# Swaps in a minibinder against an HK97 gp10 family phage protein

The target was an HK97 gp10 family phage protein from Kribbella, or possibly one domain of it.

Target sequence: MGIVVRVRITGAKETLAAFRKLPKDASTELRNANQQISTDLAGKIRSAATSSNGQGALVAPTVKAKRDRVPSVQAGGRRRAGKQSRRSKGQAPTTASDLIYGSNFGANVLKQFPATTKPDHWFFSTVEDNEPAIERQWLGAVDKVLEEWGNG

Starting binder: DDDEITDEFIDFLDEAIKSDNISSNEKLLELVKEFKKILKKYKDTKEDVEKELEKLRDSFENLYKEFNDQVYKNLAADFRFQVRQFIYRIYDQ

Modelled complex:
């Protein structure tokens, strides 16, 4: 199980409803702009994870843009995030999602990743800090598409 | 789907409760458990819990203001954010 975050955009529901009344190419253009915004956000989160603790750096590659109608990212998942050893037989392997929980909350015990007493607040804080800029970017993309297709 | 989103957050909260940083702070743990309780109620009954969640978000904000330790402040802010995320994803606020 991974972590998904959608960036809140005031008025996005109404805007998207209005876009369904325009030619399909307008909605496609907004969707493409949205994907770029999500990709840029994922890059910022990966940079924060890489600069964080060791657990955050290990999960950074799992941070990806999630396809959605508003900017969205996902991280983690069920992929193995550590070496399998003979002494870990019969125990569930550490997943990328386990590392996200550990790097953000402090893990009690991870098989191949020692518990940390200083969680690095890298994932959610990066999203929250960037929300105002992302809202402006999304609304700017809306305005640009409306200028191209507007007055129609 | 609402059930899948709700289960995602419940799983997240179940993992968070296992953390020493959360389980050793009684005020924080109490609110995290309340979050899970509200989500289970929503899943089981589909009752509107938006106002309960808004109150919970404000409670996490109050803990954020109250805490002096930066780790606990960060955790309170993270859960405030997660409550806001659930409201947005279910109620599109």
């Amino acid at each position: 199980m991974g972590i998904v975050v959608r960036v809140r955009i005031t008025g996005a529901k109404e805007t998207l409803a209005a876009f369904r009344k325009l030619p399909k190419d307008a909605s496609t253009e907004l969707r493409n702009a949205n994907q770029q915004i999500s990709t840029d956000l994922a890059g910022k989160i990966r940079s924060a994870a890489t600069s964080s603790n060791g657990q955050g750096a290990l999960v950074a590659p799992t941070v990806k843009a999630k396809r959605d109608r508003v900017p969205s990212v996902q991280a983690g998942g069920r992929r193995r995030a550590g070496k399998q050893s003979r002494r870990s037989k019969g125990q569930a392997p550490t997943t990328a999602s386990d590392l996200i929980y550990g790097s953000n909350f402090g893990a009690n015990v991870l098989k191949q990743f020692p518990a940390t007493t200083k969680p690095d607040h890298w994932f959610f804080s990066t999203v929250e800090d960037n929300e105002p800029a992302i809202e402006r970017q999304w609304l700017g993309a809306v305005d640009k598409v409306l200028e191209e297709w507007g007055n129609g | 789907d609402d059930d899948e989103i709700t289960d995602e957050f419940i799983d997240f909260l179940d993992e968070a409760i296992k953390s020493d940083n959360i389980s050793s702070n009684e005020k924080l743990l109490e609110l995290v458990k309340e979050f899970k309780k509200i989500l289970k109620k929503y899943k089981d009954t589909k009752e509107d819990v938006e106002k309960e969640l808004e109150k919970l978000r404000d409670s996490f904000e109050n803990l954020y203001k109250e805490f002096n330790d930066q780790v606990y402040k960060n955790l309170a802010a993270d859960f405030r954010f997660q409550v806001r995320q659930f409201i947005y994803r279910i109620y599109d606020q």

All structures and binding effects described here were computed, not measured.

## Trial 1: R84H/Y88W

With R84H/Y88W, predicted binding was far poorer, and no reliable complex emerged. In the binder's fifth helix, R84 had formed salt bridges with target E128 and E131, while Y88 lay against target R6, V7 and R8. Histidine is shorter than arginine and mostly uncharged, and tryptophan is bulkier than tyrosine, so either swap could have been responsible.

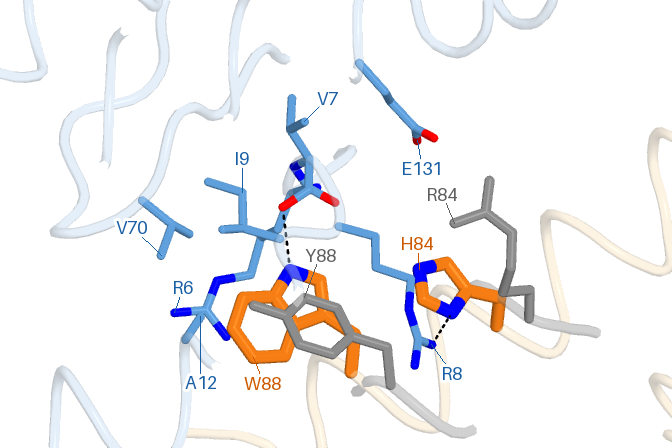
R84H/Y88W near target R6, V7, R8 and E131, with old side chains gray, new ones orange and target residues blue. Here and below, any dashes link polar atoms that lie close in one sampled model; some don't hold up in repeat predictions, and the text doesn't count them.

## Trial 2: D20S/F81L

Put simply, D20S/F81L made the modelled binder stick far less tightly. Binder D20, in helix 2, had touched target N108, and F81, in helix 5, had nestled among target V5, F124, V127 and E128. Leucine may have underfilled that largely hydrophobic patch, but the variant's placement was uncertain and the swaps could not be separated.

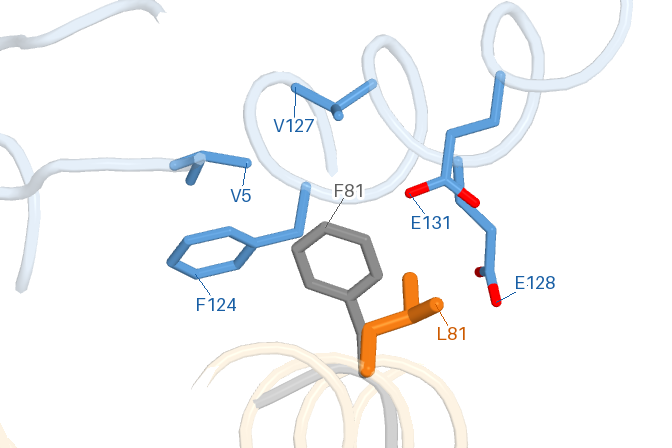
F81L, overlaid on the earlier pose, near target V5, F124, V127 and E128.

## Trial 3: D78Q

The D78Q mutant showed greatly diminished predicted binding and no trustworthy pose. Binder D78, in helix 5, had hydrogen-bonded to target H121 and rested against F124. Glutamine is longer and neutral, and probably could not reproduce that close polar fit.

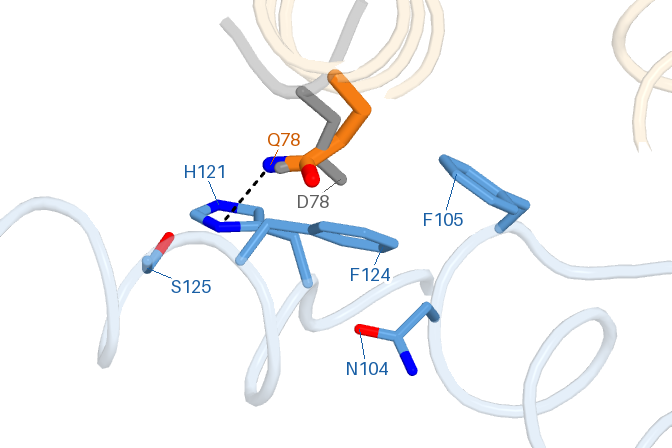
D78Q near target N104, F105, H121 and F124.

## Trial 4: D7E

The D7E change was roughly neutral for computed binding. Neither side chain at this helix 1 position touched the target consistently, and the charge was conserved. The starting design remained the incumbent.

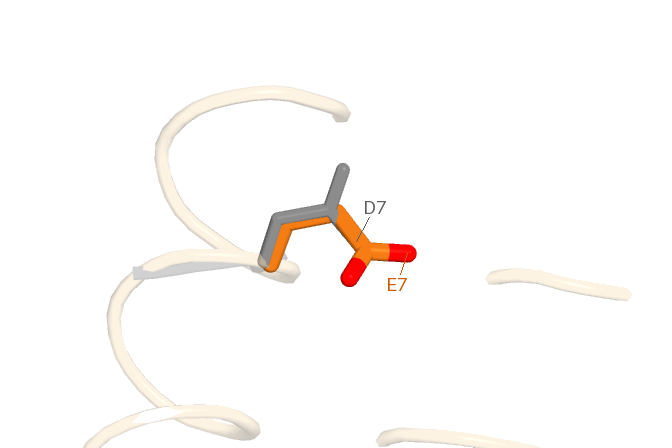
D7E, with no target residue close enough to draw.

## Trial 5: S19F/D78G

Once S19F/D78G was made, the binder was expected to grip more loosely than the incumbent. Its loop residue S19 had hydrogen-bonded to the backbone of target F105 and G106. Phenylalanine cannot make those side-chain bonds and instead met target Y101, G102, A107 and L110. Glycine at 78 only grazed target H121, and binder F12 and F79 also lost hydrophobic contacts. The new packing apparently did not repay the combined losses.

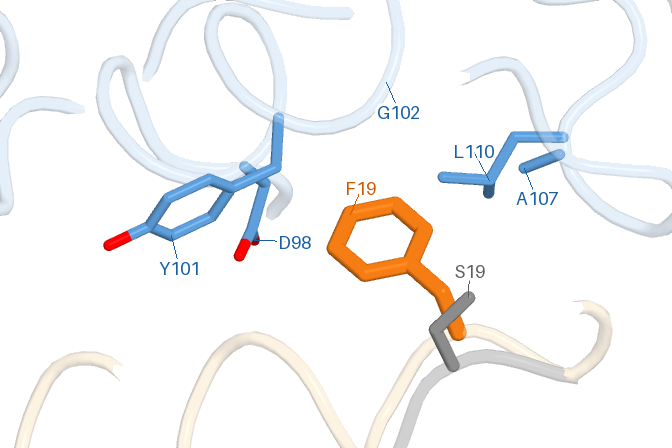
S19F, with the old binder overlaid on the new pose, near target Y101, G102, A107 and L110.

## Trial 6: E8R/N21R

Judged against the incumbent, the E8R/N21R variant's predicted hold was far looser, with no dependable binding position. Binder E8, in helix 1, had hydrogen-bonded to the backbone of target V4, and N21, in helix 2, to that of F105. Long, positive arginines may have disrupted either bond.

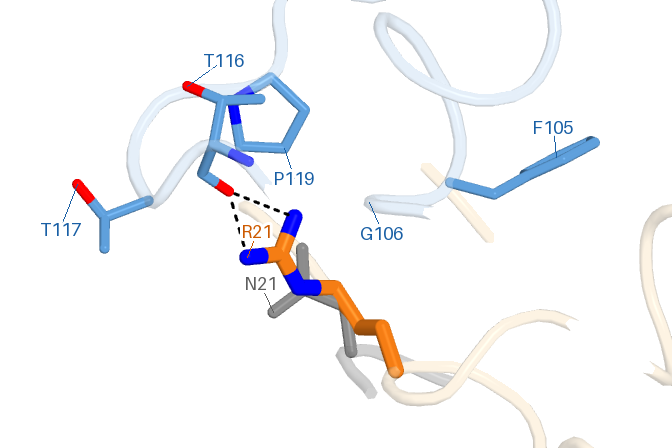
N21R near target F105, G106, T116 and P119.

## Trial 7: V71D

With V71D, binding was predicted to be better, and this variant became the incumbent. Binder V71, in helix 5, had touched target P119, whereas aspartate reached both P119 and K118. A negative charge near lysine plausibly helped, although no salt bridge was seen. Elsewhere, binder L75 gained contact with target P119 and the Q93 backbone bonded to target K13, while F12 left target I3.

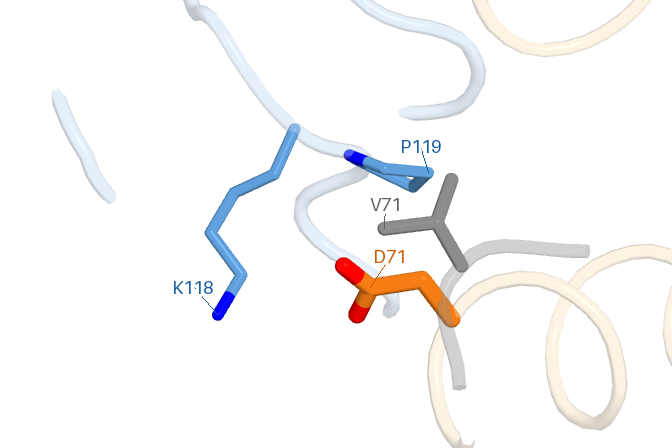
V71D near target K118 and P119.

## Trial 8: F12H

In short, F12H made the binder stick less tightly in the prediction. Binder F12, in helix 1, had sat among target Y101, F105 and F124. Histidine touched I3 and hydrogen-bonded to Y101 but lost both phenylalanines, and the binder's Q93 bond disappeared. In this setting, the smaller, polar ring seemed a poor exchange for aromatic packing.

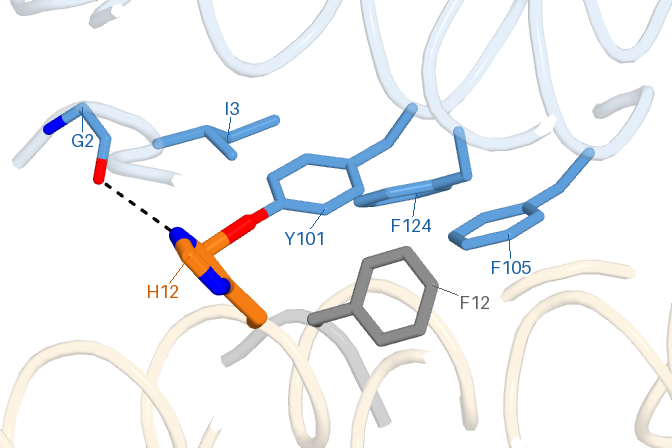
F12H near target I3, Y101, F105 and F124.

## Trial 9: D1S

In the D1S mutant, predicted binding was essentially preserved, and the incumbent stayed. The binder's first residue had no lasting target contact in either form. The bond from binder Q93 to target K13 vanished here too, suggesting that it mattered little.

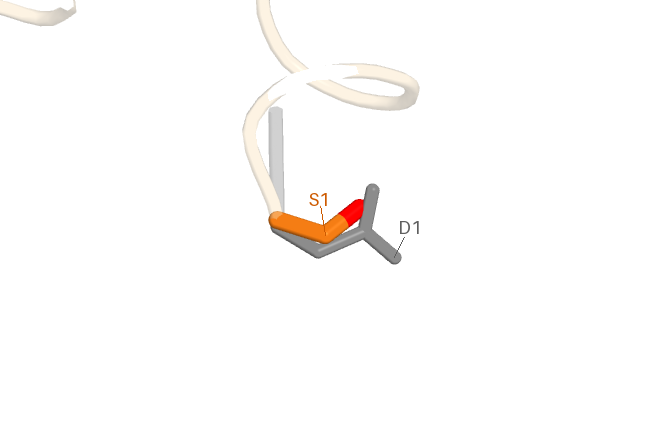
D1S, with no target residue near enough to show.

## Trial 10: E8R

The E8R change hurt computed binding severely. Arginine lost the bond that binder E8 had made to the target V4 backbone, and merely brushed M1 and G2. A carboxylate can accept a hydrogen bond from a backbone NH, which arginine's side chain cannot. Binder R89 also lost its packing with target V4 and sat near the like-charged R6. This swap alone might therefore have explained trial 6.

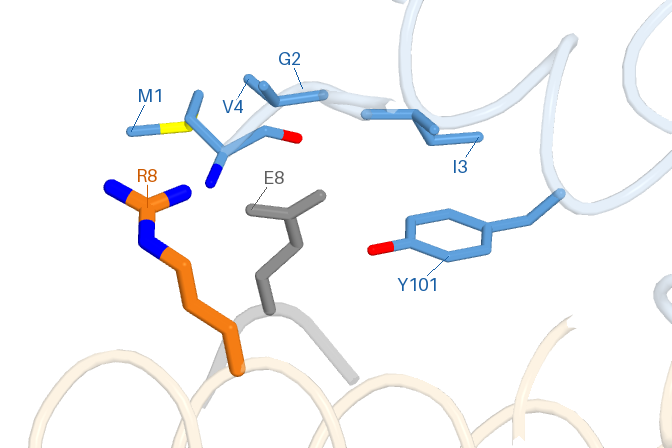
E8R near target M1, G2, I3 and V4.

## Trial 11: F81I/Q85H

Once F81I/Q85H was made, the expected grip was far looser than the incumbent's, and the complex could not be placed reliably. Binder F81 lost its broad ring, while Q85, a helical turn away, had touched target V5 and bonded to the R6 backbone. Histidine may have lacked the geometry for that bond, but neither swap was isolated.

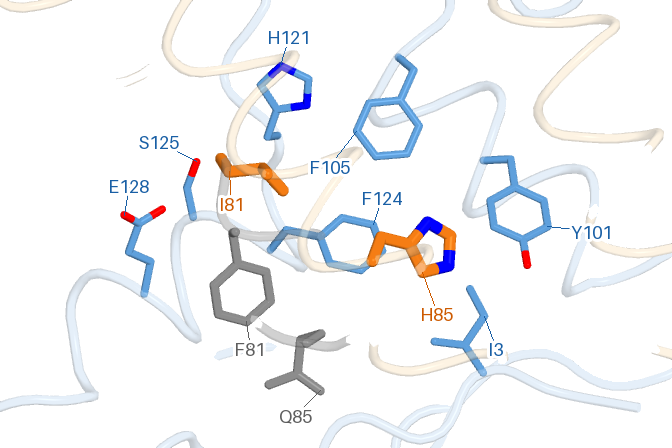
F81I/Q85H with target I3, Y101, F105, F124 and E128.

## Trial 12: A77S/F81I

Compared with the incumbent, A77S/F81I had a much weaker predicted hold and no convincing pose. Binder A77, in helix 5, had made no regular target contact, so suspicion fell on F81I. Every variant replacing F81 had fared badly, suggesting that the patch around target V5 and F124 favored an aromatic ring, though each carried a second swap.

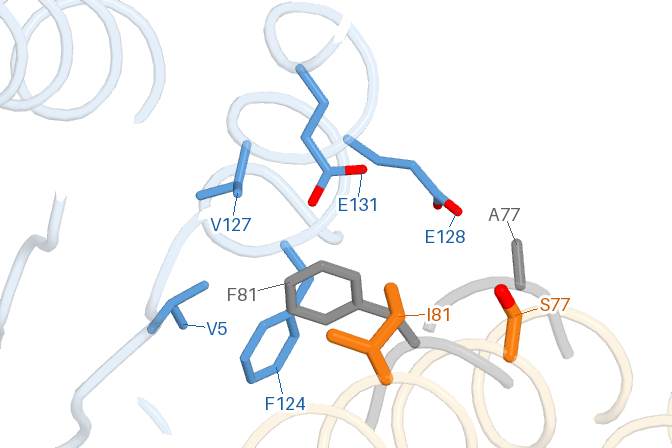
A77S/F81I near target V5, F124, V127 and E128.

## Trial 13: Y88V

With Y88V, binding was likely to be far poorer. Valine still touched target R6 and R8 but lost V7, probably because it offered less reach and surface than tyrosine. Distant contacts shifted too: binder D78 gained target F105, but A16 lost it, S19 lost its bond to that residue's backbone, and F12 left target F124.

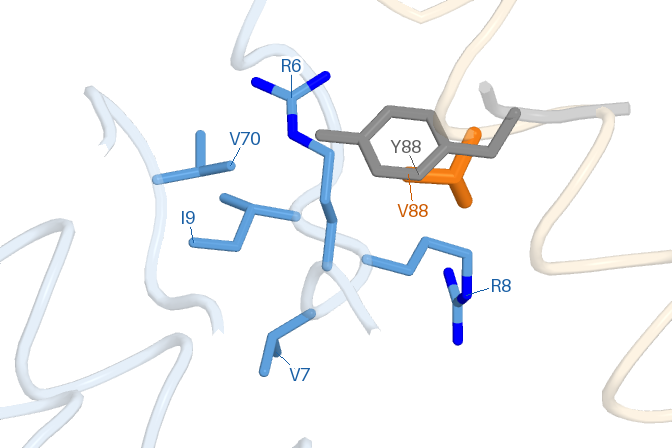
Y88V near target R6, V7 and R8.

## Trial 14: D78M

Put simply, D78M left the modelled binder sticking far less tightly. In the incumbent, D78 had hydrogen-bonded to target N104 and H121. Methionine made neither bond and leaned on target F105, while binder S19 lost its hold on F105 and G106. The longer, nonpolar side chain apparently disturbed the neighboring loop as well.

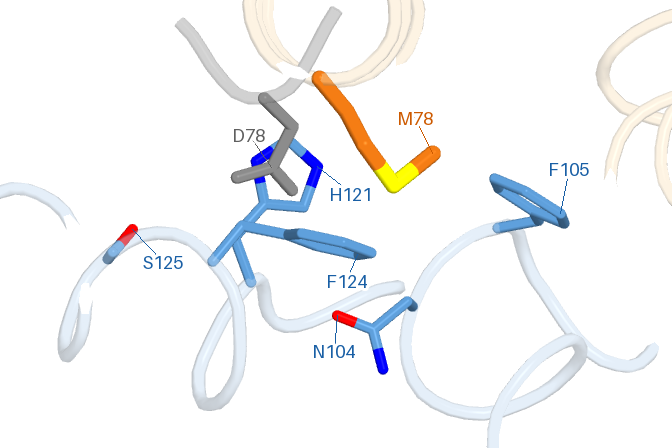
D78M near target N104, F105, H121 and F124.

## Trial 15: D78Q

The D78Q mutant, now carrying V71D, again showed sharply diminished predicted binding and an uncertain pose. Together with methionine, this suggested that polarity alone was not enough beside target N104 and H121, and that aspartate's short reach, its charge or both mattered.

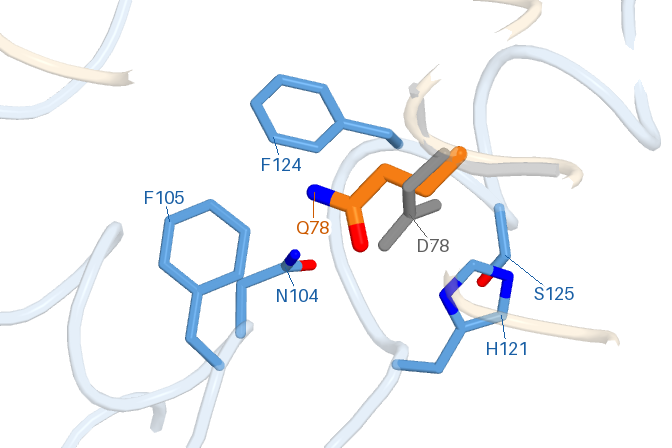
D78Q, overlaid on the earlier pose, near target N104, H121 and F124.

## Trial 16: F12H/L75A

The F12H/L75A change helped predicted binding, and the variant became the incumbent. Binder H12 touched target I3 and Y101, giving up F105 and F124. In helix 5, L75 had touched target P119, whereas alanine met F105. Binder E15 gained packing with target D98, A16 moved from target F105 to Y101, and S19's hydrogen bonds gave way to a backbone-to-backbone bond between binder D20 and target G106.

F12H alone had weakened the same incumbent, so L75A made the difference, perhaps by leaving room for the binder to reseat around target F105. Whether L75A would have helped without H12 was not tested.

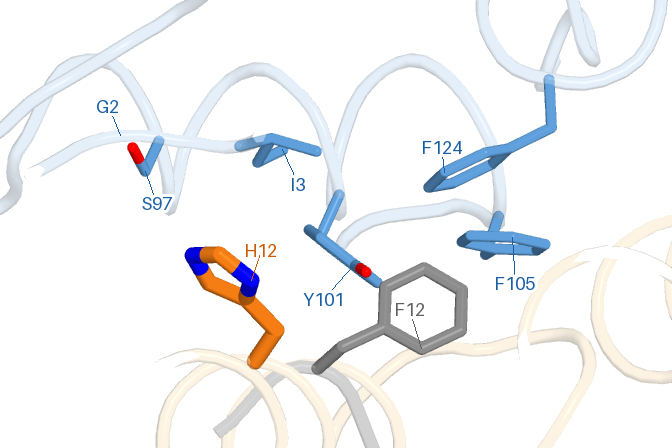
F12H near target I3, Y101, F105 and F124.

## Trial 17: F9I

Once F9I was made, the computed grip was far looser than the incumbent's. Neither residue at this helix 1 position contacted the target steadily, so direct contacts did not explain the loss. Binder E8 and H12 gained contact with target S97, while H12 left target I3 and E15 left D98. F9 may have held the helix in position from within the binder.

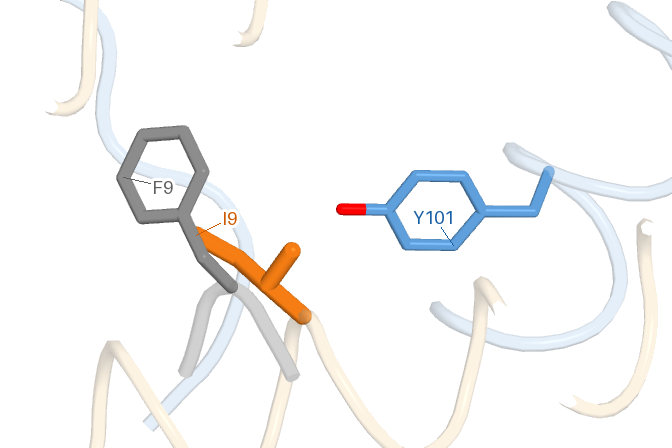
F9I near target Y101.

## Trial 18: R84V

Judged against the incumbent, R84V's predicted hold was far looser, and no credible complex formed. Short, uncharged valine could not replace arginine's salt bridges to target E128 and E131. This single swap pointed to that charge pairing as a major anchor, consistent with trial 1.

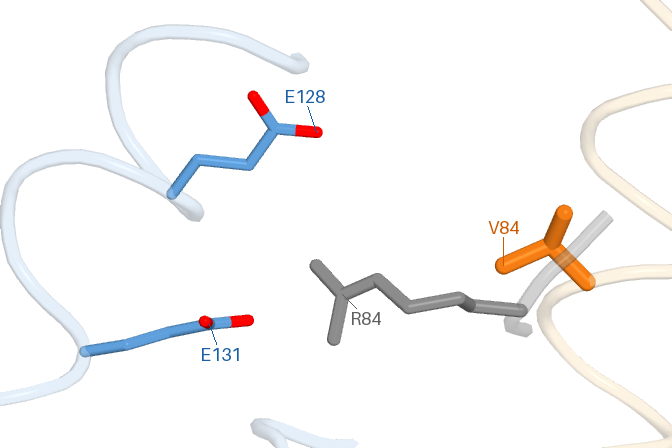
R84V near target E128 and E131.

## The final design

The best design carried F12H/V71D/L75A. It was predicted to bind far better than the start, with a confidently modelled interface.

Final binder: DDDEITDEFIDHLDEAIKSDNISSNEKLLELVKEFKKILKKYKDTKEDVEKELEKLRDSFENLYKEFNDQDYKNAAADFRFQVRQFIYRIYDQ

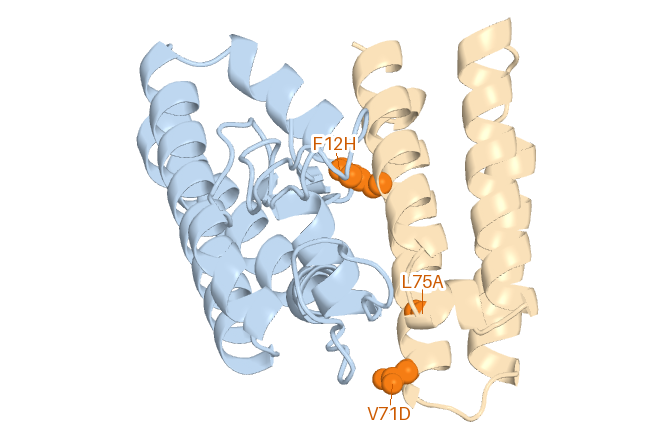
The final complex, with the target pale blue, the binder pale orange and the F12H/V71D/L75A side chains as orange spheres.

## What this target wants from a binder

The predictions favored a fifth helix that matched each target patch: a long cation, R84, facing target E128 and E131; a short acid, D78, beside target H121; and aromatic rings, F81 against target V5, F124 and V127, and Y88 along target R6 and R8. The evidence for F81 came from paired swaps. In helix 1, they favored E8 as a hydrogen-bond acceptor for the target V4 backbone, and F9 as likely structural support.

Around target Y101 and F105, small A75 paired with H12 was preferred. D71 was also favored, although it kept no steady target contact in the final model. The predictions argued against longer side chains at binder position 78, valine at 84 or 88, aliphatic replacements at 9 or 81, arginine at 8, and H12 while L75 remained.